Scientist: The target is the BTB domain of the putative BTB/POZ domain-containing protein R765 from Acanthamoeba polyphaga mimivirus.

Target sequence: TNIQLVIKDDSNSITLNVNRDTLCSKIDYFNKMFNNFAESTKEIVSIYVLNAQIVRDLIDSKIYDREITAD

Starting nanobody, numbered sequentially along its chain: QVQLQESGGGLVQAGGSLRLSCAASGSKLGVYLMTWYRQAPGKQREWVATMSSRGPKKYASSVEGRFTLSRDNAKNTVYLQMNSLKPEDTAVYYCNLDDLLGSYWGQGTQVTVSS

Computed backbone of the complex, before any changes:
């Protein structure tokens, strides 16, 4: 199931369309967040971070297991 | 690199209270889950409670109503307030932090509840 992941910092907001199961399998934070908080009906998930671009690039790298700039 | 330091464990009589702390250093992403687990001798590790950096909290049914999570963002510390303690709460309590880079564990703090 795809969700909108909204990554926010003080200055920016970046939205990714990502597969929920892929996030859970690749990133322990999301695995625990979705399982513990059981909000499986949510189609939009927001996280507040220190630097939205860095976090977006990190998530892309973990999901696709490759260089951040490969696309 | 994230490092976790638990504190606040000790010996307490049944019905008493303790406050555990888990202080994190080195977290750089601003998003995390902080989880308390406990393990009694001869038993498997048991999930106790989880707090999201976004605010939401969740508790195991065995502790709900008695244990309360809170945090101090300035100190990068999560607290577990444990009230109405019972002998079955006796265990080593571990804090665990998951961020987008990895999963990190503290060394554990002993909680002993005497009857």
């Amino acid at each position: 199931t795809n969700i909108q992941l909204v990554i926010k910092d003080d200055s920016n907001s970046i939205t990714l369309n990502v597969n929920r199961d892929t996030l859970c399998s690749k990133i322990d934070y999301f695995n625990k967040m979705f399982n513990n908080f059981a909000e499986s009906t949510k189609e939009i998930v927001s996280i507040y971070v220190l630097n939205a671009q860095i976090v977006r690039d990190l998530i892309d790298s973990k999901i696709y297991d490759r260089e951040i700039t490969a696309d | 690199q994230v490092q976790l330091q638990e504190s606040g464990g000790g010996l307490v009589q049944a019905g008493g209270s303790l406050r555990l702390s888990c202080a994190a250093s080195g977290s750089k992403l601003g998003v995390y889950l902080m989880t308390w687990y406990r393990q009694a001798p001869g038993k498997q590790r048991e999930w106790v409670a989880t707090m999201s950096s976004r605010g939401p909290k969740k508790y195991a049914s065995s502790v709900e109503g008695r244990f309360t999570l809170s945090r101090d963002n300035a100190k990068n510390t999560v607290y577990l307030q444990m009230n109405s303690l019972k002998p079955e709460d006796t265990a080593v309590y571990y804090c665990n932090l998951d961020d987008l880079l990895g999963s990190y564990w503290g060394q554990g703090t002993q909680v002993t509840v005497s009857s």

Colleague: All the structures and binding effects here are computed predictions, not laboratory measurements.

Scientist: The first round changes the binder's T to I at position 50, in CDR2. Is complex formation favoured or disfavoured?

Colleague: Favoured, the prediction says, so this becomes the parent sequence. Threonine packs against the target's F37, while isoleucine reaches both F37 and N36. A larger, nonpolar side chain probably suits that aromatic neighbour. Elsewhere, the binder's Y37 gains a hydrogen bond to target K32, while its K58 loses a hydrogen bond to N36 and contact with F37.

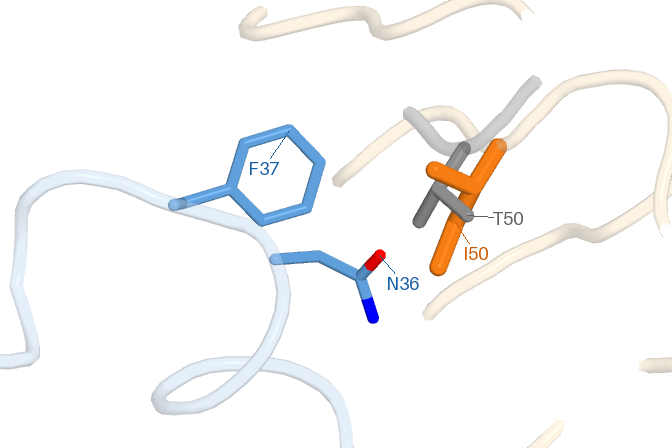
T to I at position 50 beside N36 and F37, with the old side chain gray, the new one orange and target residues blue. The close-ups each come from a single predicted structure, whose polar contacts are dashed; the text goes by what most predictions agree on, which may be fewer bonds.

Scientist: Do R to N at position 54 and P to A at position 56, both in CDR2, make a better binder?

Colleague: No, predicted binding is on par, and the parent sequence stays. Arginine only grazes the target's S46 and Y48, and asparagine only Y48, so there seems little to lose. Alanine lies against target F37, as proline does.

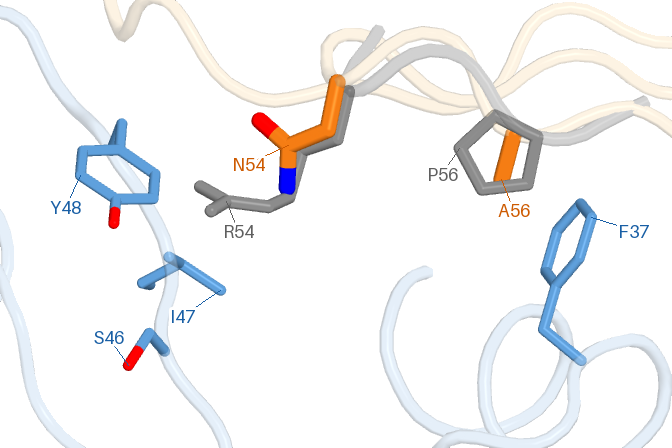
R to N at position 54 and P to A at position 56, with target F37, S46, I47 and Y48.

Scientist: Does K to M at position 57 help or harm binding?

Colleague: Neither, in the model, so it is not kept. Both side chains merely brush the target's F37, which suggests this CDR2 position is too peripheral for its charge to matter.

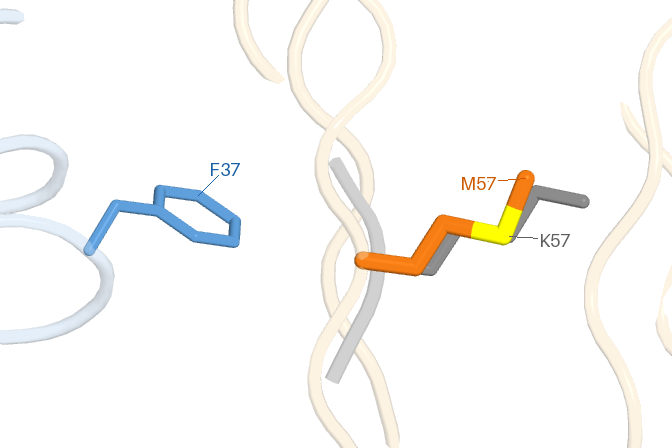
K to M at position 57, with target F37.

Scientist: In CDR1, take L to I at position 33 with T to E at position 35. Does that favour the complex?

Colleague: Predicted formation is essentially unaffected, and neither is kept. Isoleucine retains leucine's contacts with target Y29 and K32 but loses M33. Glutamate forms a salt bridge with K32, which threonine hardly reaches. Meanwhile, the backbone hydrogen bond between binder L29 and target L50 disappears. Gains and losses may cancel.

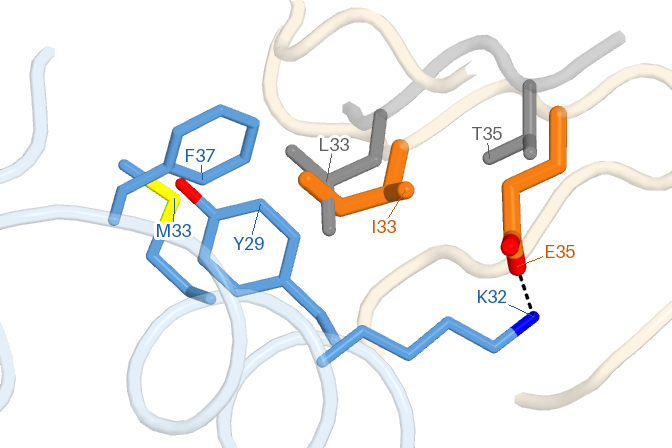
L to I at position 33 and T to E at position 35, with target Y29, K32, M33 and F37.

Scientist: Is the version with S to Y at position 52, in CDR2, a better binder?

Colleague: No, it is predicted to be poorer, so serine stays. Serine packs against target F37 alone, whereas tyrosine adds M33 and E39, with a hydrogen bond to E39. These extra contacts don't explain the loss, though the rigid ring may be hard to accommodate.

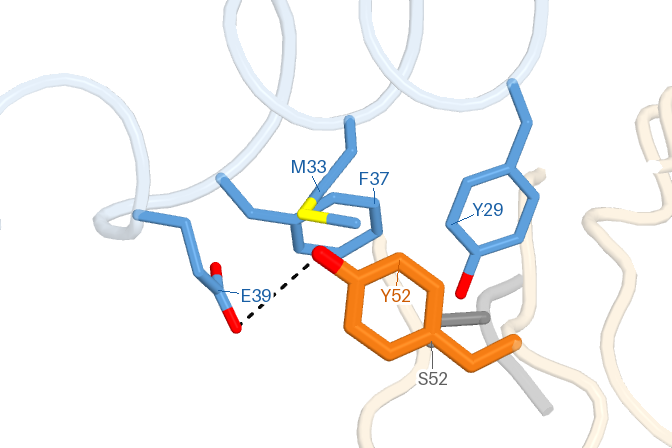
S to Y at position 52, with target Y29, M33, F37 and E39.

Scientist: Tell me plainly whether P to E at position 56 helps or harms.

Colleague: Neither, as computed, and the parent sequence stands. Glutamate keeps proline's contact with target F37 but brings a negative charge near target E39, while binder S52 loses its packing on F37. The position seems tolerant even of possible repulsion.

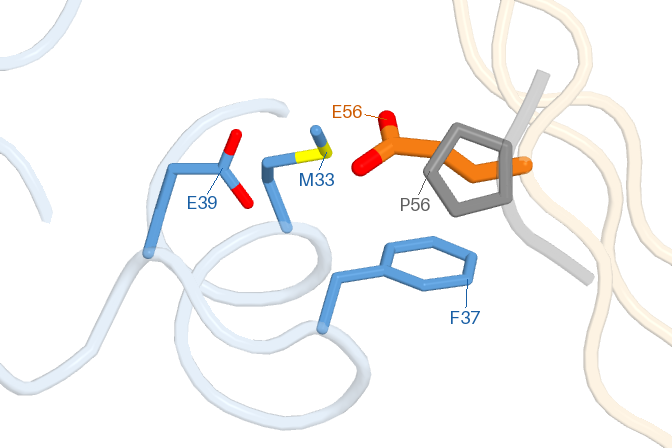
P to E at position 56, with target M33, F37 and E39.

Scientist: Moving to CDR3, is the complex favoured by L to I at position 101?

Colleague: It is predicted to form about as readily, so leucine remains. Packing against the target's helical L58 gives way to a backbone hydrogen bond with its K62, apparently an even trade.

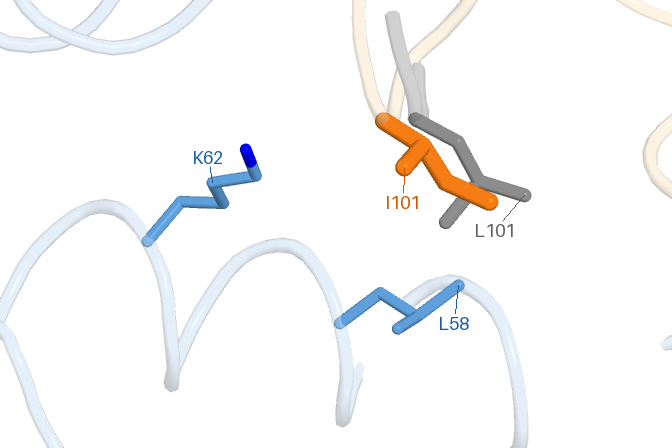
L to I at position 101, with target L58 and K62.

Scientist: Do G to V at position 30 and L to W at position 33 give a better binder?

Colleague: No, a poorer one in the model, and both are dropped. Valine packs against target V49 and L50, where glycine only skims Y48 and L50. Tryptophan keeps leucine's partners, adds target F37 and hydrogen-bonds to the target's Y29 backbone. But binder L29 loses its backbone bond, and I50 and S52 each lose a contact. Added bulk may displace CDR1, though either change could be responsible.

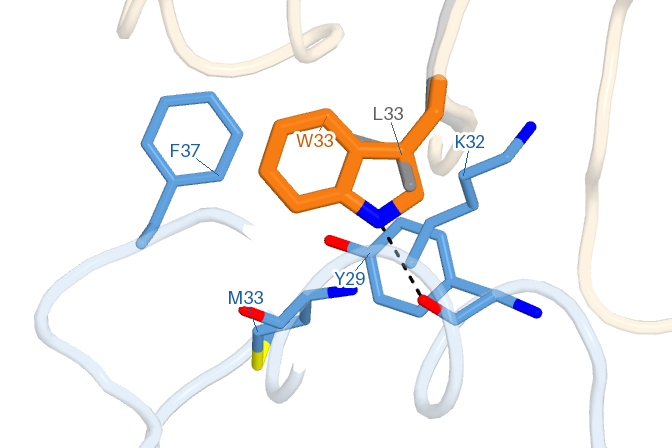
L to W at position 33, with target Y29, K32, M33 and F37.

Scientist: Does V to Y at position 31, also in CDR1, help or harm?

Colleague: It harms predicted binding, so valine stays. Valine nestles among the target's Y29, I47 and V49, while tyrosine loses I47. This hydrophobic patch probably fits a compact, branched side chain better than a long ring.

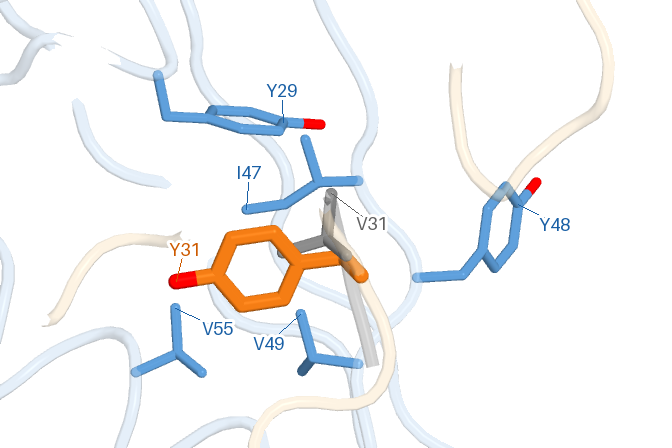
V to Y at position 31, with target Y29, I47, Y48, V49 and V55.

Scientist: Is complex formation favoured or disfavoured by S to Q at position 52?

Colleague: Favoured in the prediction, giving a new parent sequence. Glutamine keeps serine's packing on target F37 and hydrogen-bonds to E39. Tyrosine makes that bond too, so the advantage may lie in a slimmer, more flexible side chain. Binder T35 also gains a hydrogen bond to target K32, R54 settles against target Y48, and D98 no longer sits close to the like-charged target D28.

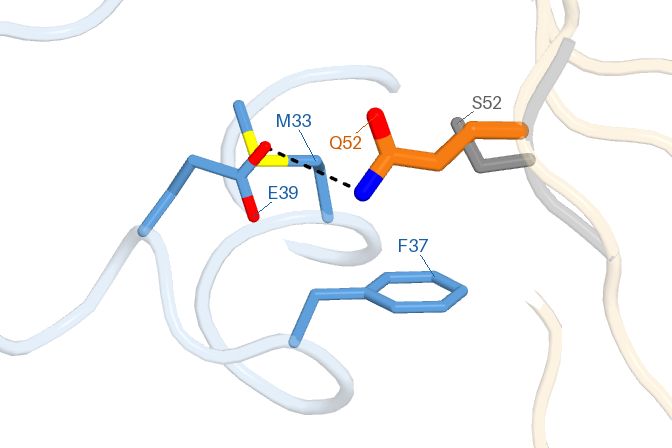
S to Q at position 52, with target M33, F37 and E39.

Scientist: Does L to F at position 33 make a better binder?

Colleague: No, the predicted binder is far poorer, and leucine stays. Phenylalanine adds target F37 to Y29, K32 and M33, but the rest of CDR1 suffers. L29 loses its backbone bond to target L50, V31 loses target I47, and T35 stops packing against K32. As may happen with tryptophan, the ring seems to push the loop out of place.

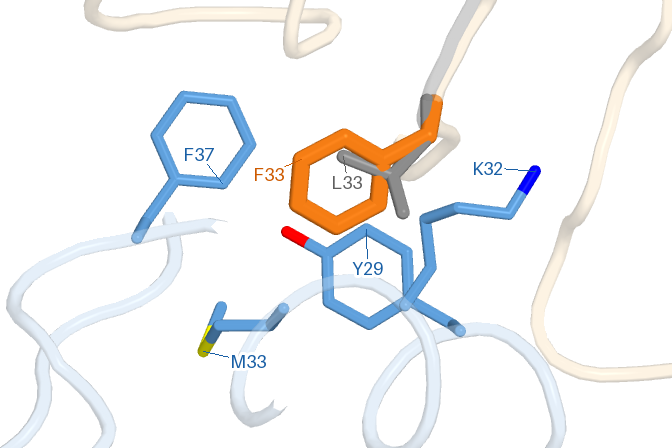
L to F at position 33, with target Y29, K32, M33 and F37.

Scientist: Do P to G at position 56 and D to E at position 98, in CDR3, help or harm?

Colleague: They help predicted binding, and both enter the parent sequence. Glycine gives up most of proline's contact with target F37. Glutamate trades aspartate's salt bridge with target K32 for packing against D28 and Y29, despite sharing D28's charge. The contacts don't readily explain the gain, and neither change can be credited alone.

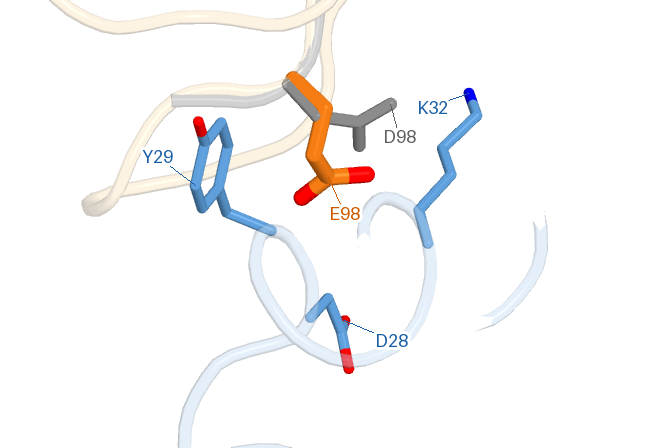
D to E at position 98, with target D28, Y29 and K32.

Scientist: Is the complex favoured by L to N at position 101?

Colleague: Neither favoured nor disfavoured in the model, so it is not adopted. Asparagine makes only glancing contact with target L58 and K62. Together with the isoleucine result, this suggests leucine's packing on L58 contributes little.

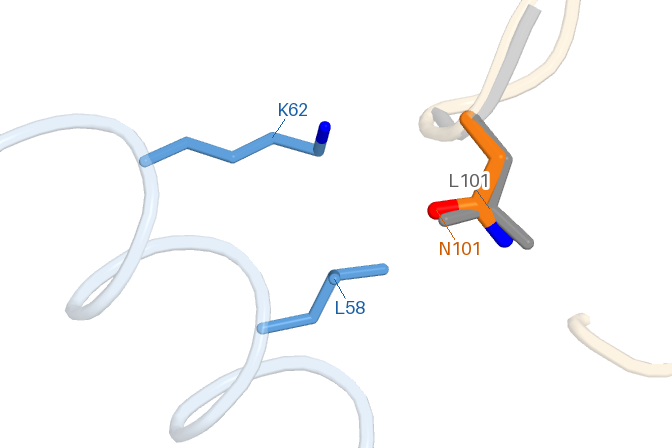
L to N at position 101, with target L58 and K62.

Scientist: Is the binder better with Q to L at position 52?

Colleague: No, it is predicted to bind less well, so glutamine stays. Leucine keeps target F37 and adds M33, as tyrosine does, again without benefit. A polar tip may suit the vicinity of target E39 better, although glutamine's hydrogen bond to it is absent in this parent sequence.

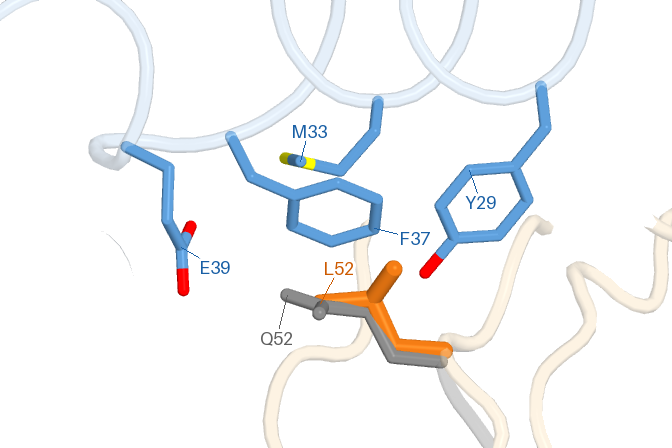
Q to L at position 52, with target Y29, M33, F37 and E39.

Scientist: Does going back, Q to S at position 52, help or harm?

Colleague: It greatly harms predicted binding, and glutamine is retained. Both residues pack against target F37, and with serine the binder's L33 also reaches F37 and its R54 forms a salt bridge with target E39. The contacts don't account for so large a drop, but its direction agrees with the earlier comparison.

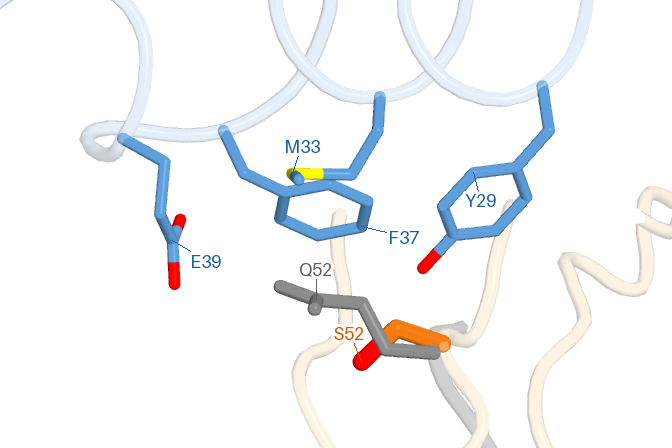
Q to S at position 52, with target Y29, M33, F37 and E39.

Scientist: Is the complex favoured by L to G at position 33 with D to Q at position 99, in CDR3?

Colleague: It is strongly disfavoured in the prediction, and both are discarded. This variant cannot be placed reliably on the target, so its contacts are unknown. Glycine removes the side chain that meets target Y29, K32 and M33, while D99 has only marginal contact with Y29. Losing leucine is the likelier cause, but the pair doesn't isolate it.

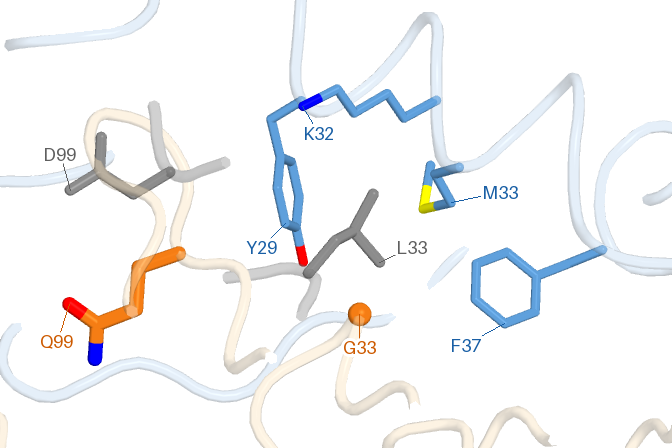
L to G at position 33 and D to Q at position 99, with target Y29, K32, M33 and F37.

Scientist: Which design is best overall?

Colleague: The one with T to I at position 50, S to Q at position 52, P to G at position 56 and D to E at position 98. It is predicted to bind far better than the starting nanobody, with a confidently modelled interface.

Its sequence is: QVQLQESGGGLVQAGGSLRLSCAASGSKLGVYLMTWYRQAPGKQREWVAIMQSRGGKKYASSVEGRFTLSRDNAKNTVYLQMNSLKPEDTAVYYCNLEDLLGSYWGQGTQVTVSS

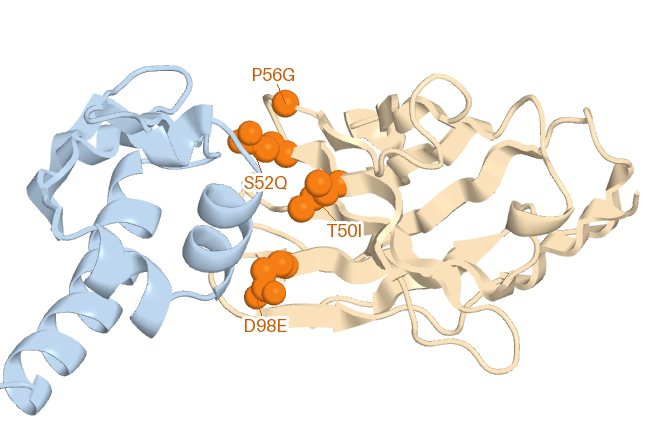
The final complex, with the target pale blue, the binder pale orange and side chains that differ from the start as orange spheres.

Scientist: What does this target want from a binder?

Colleague: The predictions favour well-fitted aliphatic side chains on its hydrophobic surface: V31 against target Y29, I47 and V49, L33 against Y29, K32 and M33, and I50 against K32, N36 and F37. At binder position 52, beside target F37, they prefer glutamine to serine, leucine or tyrosine. G56 and E98 are favoured as a pair.

The best model also has binder L100 against target Y29, F30 and L58, and N96 hydrogen-bonded to target K32, though neither is varied here. T35 bonds to K32 as well, and L29 pairs its backbone with target L50. Binder positions 54, 56, 57 and 101 appear to tolerate change.

The predictions argue against aromatic rings at binder positions 31, 33 and 52, and probably against removing the side chain at 33. At those positions, fit seems to matter more than extra contacts.